Researcher: The target is an HNH endonuclease from Streptomyces, possibly just one domain of it: MSSGTMRSLKKRVTARDNDTCYVCGRERQEDETFDLEHITPISQGGSARDLDNLGLICAEDHLIKSKAEAAQANRSRARRSRRPEG

The starting design is a 91-residue minibinder: SREERERLLRRIRELAKKLRSADPDEIRETYRQFRAAVEELVEVSPEGSAQARWARRFLRRQDPLPSWLELLVEDLREEDEEAAERRRRRQ

Predicted complex (target, then binder):
């Protein structure tokens, strides 16, 4: 997805959500940045451009979500490696 | 009322902090409580308020337990099991 499209979507989502984190509901402070985030990752079937699958996320919640998504990717690789004897 | 709204916002904030602590035995119930508090916030908030708009969008997503929270719980439980196994090996 192009950076121009992402900026346009972020602007629309920021206005829609009143600059509020979709996970915890807190408003963004002037000295921090919220990221635009796919609520359901595209890799799991989430829409890339549907505004209903987009939200702003604060740094604390983004870190936790990213950690969980990385663990999911590792488990998928490990399951392929841990197959029972064949 | 205003007092109810303020109490619910404090509870929502407290529940969000608890979710971030990632206690695997409590995450599912904490999320259910968080979602219930957001439902109550819609009922007590002025229709055009920022809180009501956020709450309605949150609830409309129809995600009673986000998959990333389930994965976090699984990861934390695996870490605990690995730590327990390491303790047994030292004996």
């Amino acid at each position: 997805m192009s950076s121009g499209t992402m900026r346009s979507l972020k602007k629309r989502v920021t206005a829609r959500d009143n600059d509020t984190c979709y996970v915890c509901g807190r408003e963004r402070q002037e000295d921090e940045t919220f990221d635009l985030e796919h609520i359901t990752p595209i890799s799991q079937g989430g829409s890339a451009r549907d505004l209903d699958n987009l939200g702003l996320i604060c740094a604390e919640d983004h870190l936790i979500k990213s950690k969980a998504e990385a663990a999911q990717a590792n488990r998928s690789r490990a399951r392929r490696s841990r197959r029972p004897e064949g | 009322s205003r007092e109810e709204r303020e109490r619910l916002l404090r509870r929502i904030r407290e529940l969000a902090k608890k979710l971030r602590s990632a206690d695997p035995d409590e995450i599912r119930e904490t999320y259910r409580q968080f979602r219930a508090a957001v439902e109550e916030l819609v009922e007590v908030s002025p229709e055009g308020s920022a809180q009501a708009r956020w709450a309605r969008r949150f609830l409309r997503r129809q995600d009673p337990l986000p998959s990333w929270l389930e994965l976090l719980v699984e990861d934390l439980r695996e870490e605990d099991e690995e730590a327990a196994e390491r303790r047994r090996r030292r004996q």

How does it sit?

Modeller: All structures and outcomes here are computed, not measured. In binder helix 3, W54 lies against the target loop at T20, C24 and G25 and hydrogen bonds to the C21 backbone. In helix 4, W68 rests on target V23, I64 and K65, while E74, D75 and E78 form salt bridges with target R75. From helix 1, R20 pairs with target D61.

Researcher: What happens with F34→Y, A50→E and L71→Y in the binder?

Modeller: That is a predicted loss. Originally F34 touches target C24, A50 meets N18, and L71 contacts Q72 and R75. The candidate has no reliable placement, so its contacts cannot show which mutation is responsible.

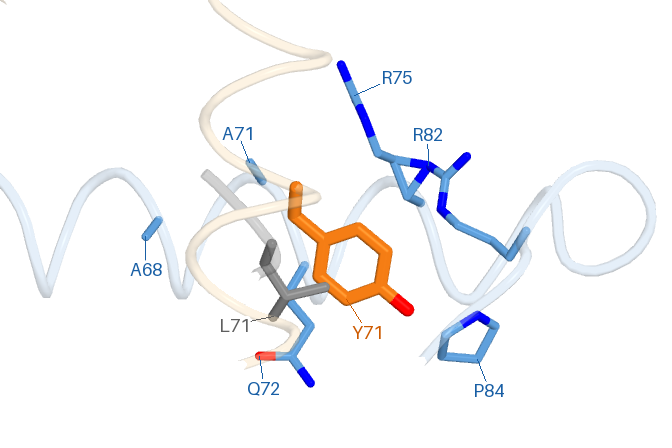
Binder L71→Y near target A68, Q72 and R75, with the old side chain gray, the new one orange and target residues blue. These views use one predicted model apiece and draw its polar contacts as dashes; the discussion ignores those that don't recur across predictions.

Researcher: And A16→W, W54→I and E74→D?

Modeller: Affinity is expected to fall sharply, and the binding geometry becomes uncertain. A16 only grazed target C24, and E74 paired with target R75. Isoleucine lacks the broad ring that W54 laid on the target loop, a plausible cause but not an isolated one.

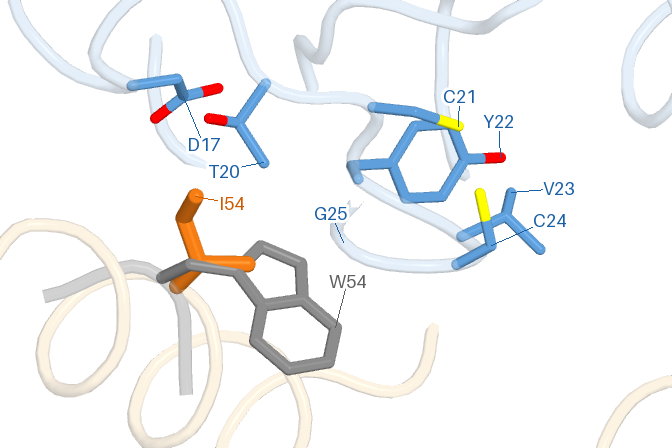
Binder W54→I, laid onto the earlier pose, near target T20, C21, C24 and G25.

Researcher: What about F34→H alone?

Modeller: This mutation is expected to reduce affinity. F34, in helix 2, offered target C24 a nonpolar ring. With histidine no clear pose emerges, suggesting that a smaller, more polar ring suits this spot less well.

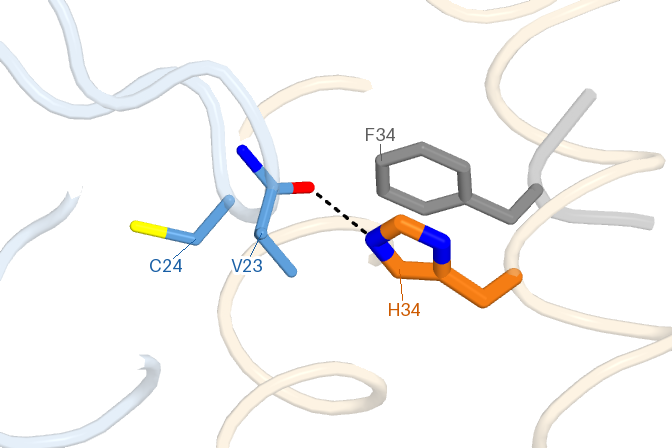
Binder F34→H beside target V23 and C24.

Researcher: How do R20→S and L71→Y fare?

Modeller: They give a predicted loss, with no dependable pose. Serine is too short and uncharged to replace R20's salt bridge to target D61 or its contact with E60 and I64. Tyrosine at binder 71, facing target Q72, could also contribute.

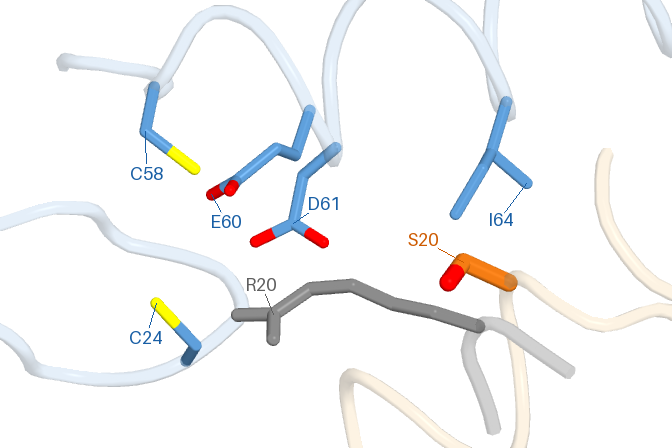
Binder R20→S near target E60, D61 and I64.

Researcher: What does Q62→F do?

Modeller: It brings a predicted gain and becomes the running best. The glutamine, in a binder loop, had no lasting target contact, whereas phenylalanine nestles against target Y22 and I39. Covering that hydrophobic patch apparently outweighs losing binder L71's backbone hydrogen bond to target R75 and binder D75's contact with target A71.

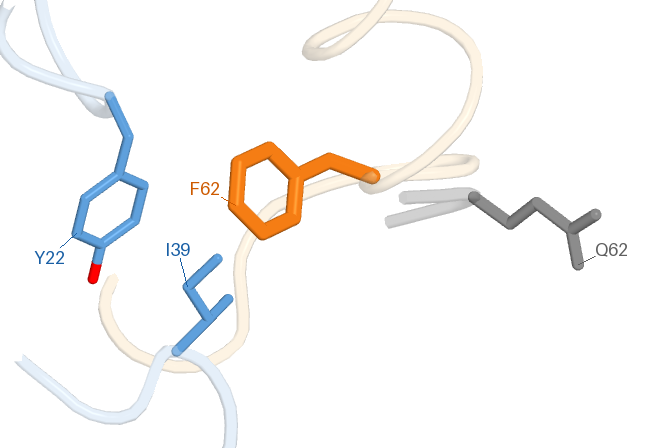
Binder Q62→F beside target Y22 and I39.

Researcher: Suppose we add R13→H and D75→L.

Modeller: The pair is expected to enhance affinity, so both carry forward. Binder R13 made no consistent contact, but H13 leans on target R26, perhaps because it brings less positive charge. Binder 75 trades its salt bridge to target R75 for a faint touch on A71. Either mutation could account for the gain.

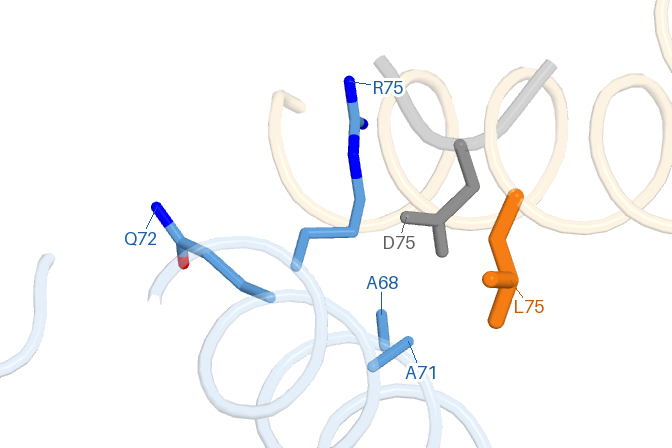
Binder D75→L near target A71 and R75.

Researcher: What about A50→R, R57→L and L71→D?

Modeller: A predicted gain makes this the running best. Binder R50 keeps the contact with target N18 and adds a salt bridge to E27. L57 makes no regular contact, but removes a positive charge near target R16. Binder D71 touches target A68 as well as Q72, and binder R53 now hydrogen bonds to the target R16 backbone. Better charge matching may explain the combined effect.

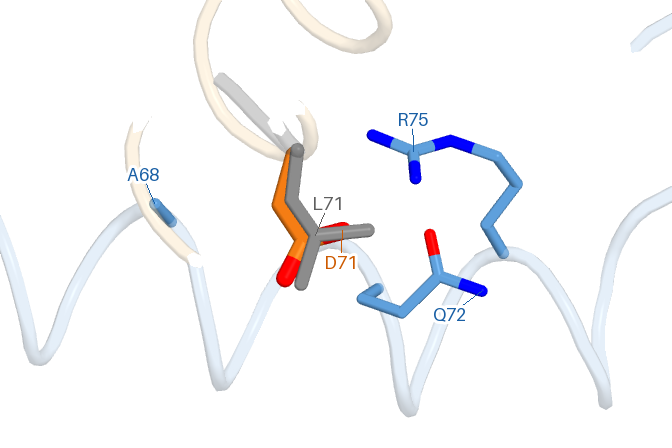
Binder L71→D near target A68, Q72 and R75.

Researcher: And F34→W, Q51→M and R53→Q?

Modeller: The predicted loss is large, and the pose is unresolved. F34 only brushed target V23 and C24, as Q51 did E27, while R53 bonded to the R16 backbone. Tryptophan may crowd its site, or glutamine may fall short of that backbone.

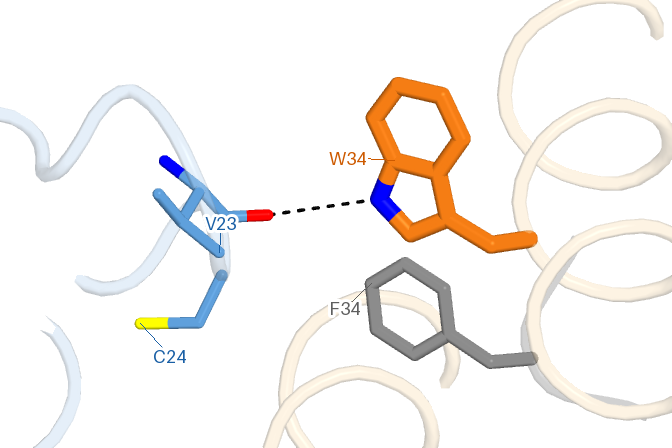
Binder F34→W beside target V23 and C24.

Researcher: What comes of L72→F and E74→I in helix 4?

Modeller: They are expected to reduce affinity greatly. Binder L72 lightly touched target I64 and A68, and E74 paired with target R75. Isoleucine cannot make that salt bridge, and phenylalanine may be too bulky, though no trustworthy pose is available to confirm either idea.

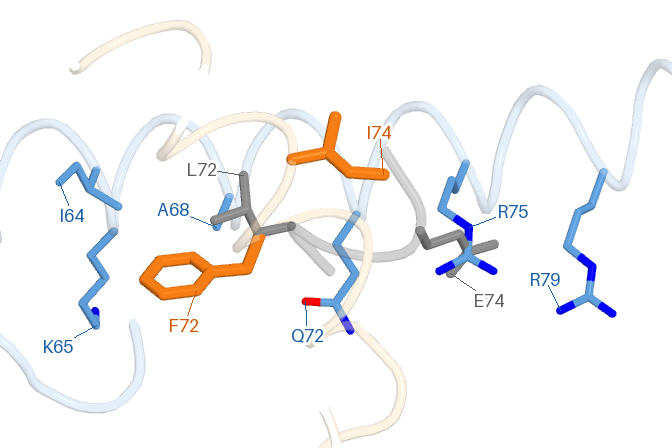
Binder L72→F and E74→I near target I64, A68 and R75.

Researcher: How about R50→H, R53→K and W54→N?

Modeller: Expect a large loss, with no settled arrangement. The mutations alter R50's salt bridge to target E27, R53's bond to the R16 backbone, and W54's coverage of the loop from T20 to G25. Asparagine, like isoleucine earlier, probably cannot replace the tryptophan's surface.

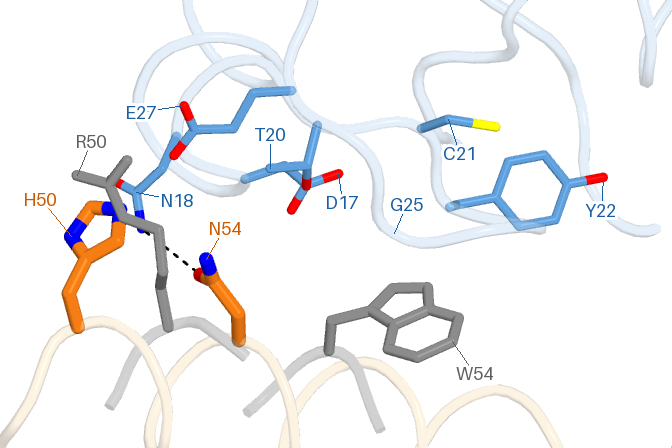
Binder W54→N and R50→H near target N18, T20, Y22, G25 and E27.

Researcher: And F58→L with L75→D?

Modeller: Together they give a steep predicted loss, and placement is unclear. Binder F58 rested on target V23, and binder L75 on target A71. Earlier designs docked with aspartate at 75, which casts some suspicion on the smaller side chain at 58.

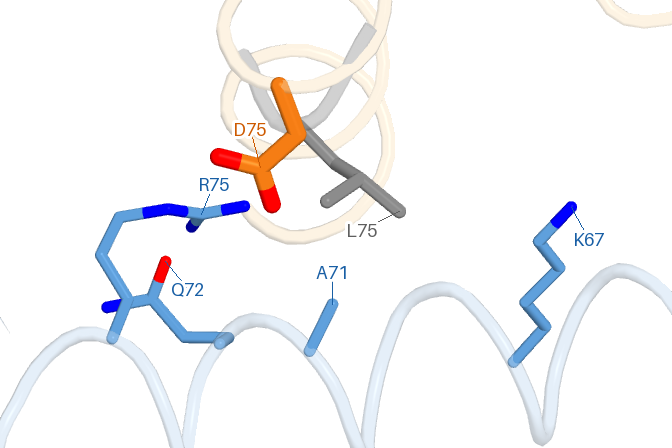
Binder L75→D, laid onto the earlier pose, near target K67, A71 and R75.

Researcher: What happens with R50→I, F58→L and R61→E?

Modeller: Predicted affinity drops heavily, without a credible pose. Isoleucine cannot pair with target E27, leucine offers target V23 less surface, and glutamate reverses the charge of a side chain lying on target I39. F58→L recurs, but its own effect is not isolated.

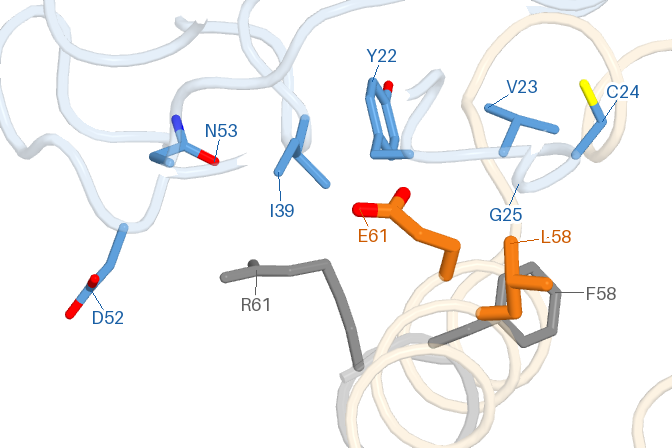
Binder R61→E and F58→L, laid onto the earlier pose, near target Y22, V23, I39 and D52.

Researcher: What about A52→Y, L65→I and V73→I?

Modeller: These yield a predicted gain and join the running best. None of the positions holds a target contact before or after. Elsewhere, binder R50 gains hydrogen bonds to target T20 and the G25 backbone, and binder R53 switches from the target R16 backbone to N18. The effect may be indirect, and the contacts do not show how it arises.

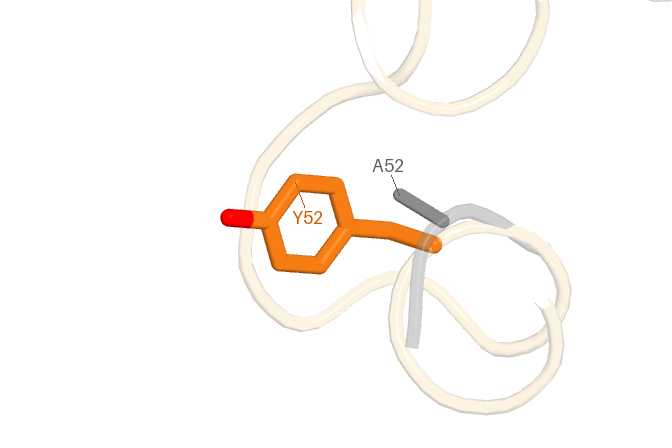
Binder A52→Y, with no target residue close enough to draw.

Researcher: And R50→W, F62→R and L72→Q?

Modeller: This candidate is expected to reduce affinity substantially. Binder W50 touches target N18 and T20 but gives up arginine's hydrogen bonds and salt bridge. R62 abandons target Y22 and I39, and binder Q72 merely skims target K67 and A68, where leucine sat against I64 and A68. Binder F58 also leaves target V23. Lost hydrophobic contact probably contributes.

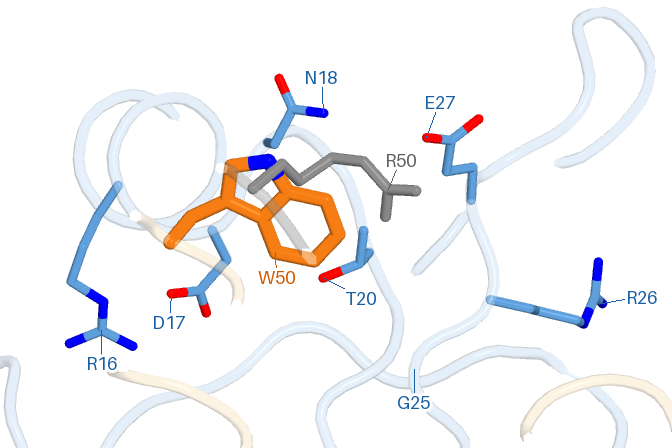
Binder R50→W near target N18, T20, G25 and E27.

Researcher: What do P24→A, E40→A and R50→S do?

Modeller: Predicted affinity is essentially unchanged, so the running best stays. Binder positions 24 and 40 have no stable target contact either way. S50 loses the links to target T20, G25 and E27 but hydrogen bonds to N18, while binder R53 moves to a salt bridge with target D17. That exchange may compensate, so arginine at 50 appears replaceable.

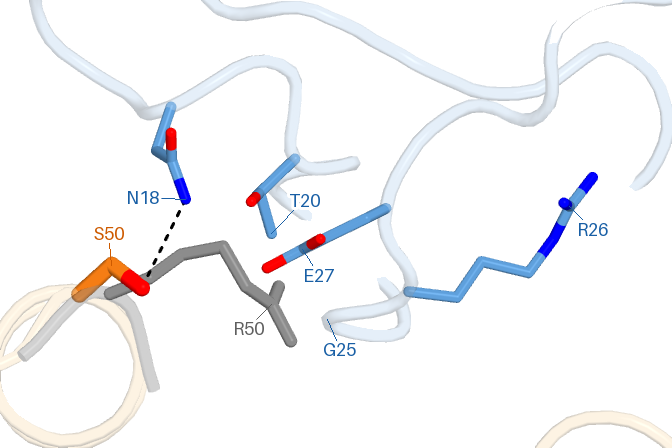
Binder R50→S near target N18, T20, G25 and E27.

Researcher: And H13→D, R50→L and E79→W?

Modeller: The result is a large predicted loss, with no well-defined complex. Binder H13 lay against target R26, R50 made polar contacts around target T20 and E27, and E79 paired with target K67. Leucine and tryptophan cannot reproduce those charge pairs, but the blame cannot be divided.

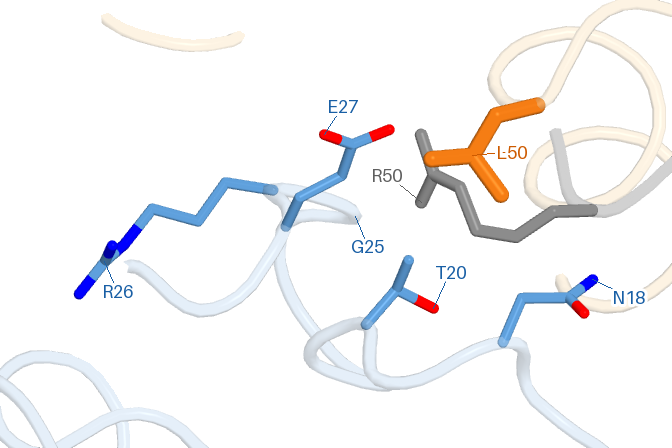
Binder R50→L near target N18, T20, G25 and E27.

Researcher: Which design is best overall?

Modeller: The one carrying R13→H, A50→R, A52→Y, R57→L, Q62→F, L65→I, L71→D, V73→I and D75→L. It has a large predicted gain over the start and a confidently modelled interface.

Its sequence is: SREERERLLRRIHELAKKLRSADPDEIRETYRQFRAAVEELVEVSPEGSRQYRWARLFLRRFDPIPSWLEDLIELLREEDEEAAERRRRRQ

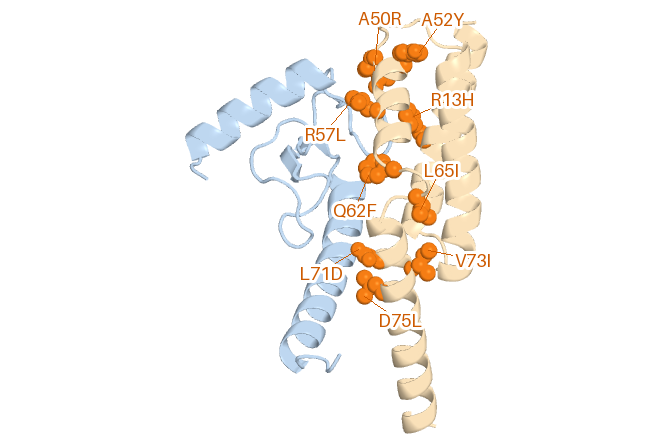
The final complex, with the target pale blue, the binder pale orange and side chains that differ from the start as orange spheres.

Researcher: What does this target want from a binder?

Modeller: The predictions favor aromatic cover for the target's T20 to G25 loop and neighboring I39, supplied by binder W54, F58, F62 and W68. The clearest evidence is for phenylalanine at 62, and for phenylalanine over histidine at 34, since those mutations stand alone.

Along the target helix, they favor binder leucines at 72 and 75, with glutamates at 74 and 78 facing target R75 and at 79 facing K67. Binder R20 pairs with target D61, and H13 rests on R26. Near target N18, binder 50 and 53 suit hydrogen-bonding side chains, with arginine or serine workable at 50.

They disfavor shrinking binder W54 or F58, putting charge at 62, placing large hydrophobic residues at 50, and removing the salt bridges at 20, 74 or 79. Those cautions are tentative, because each comes from candidates with several mutations.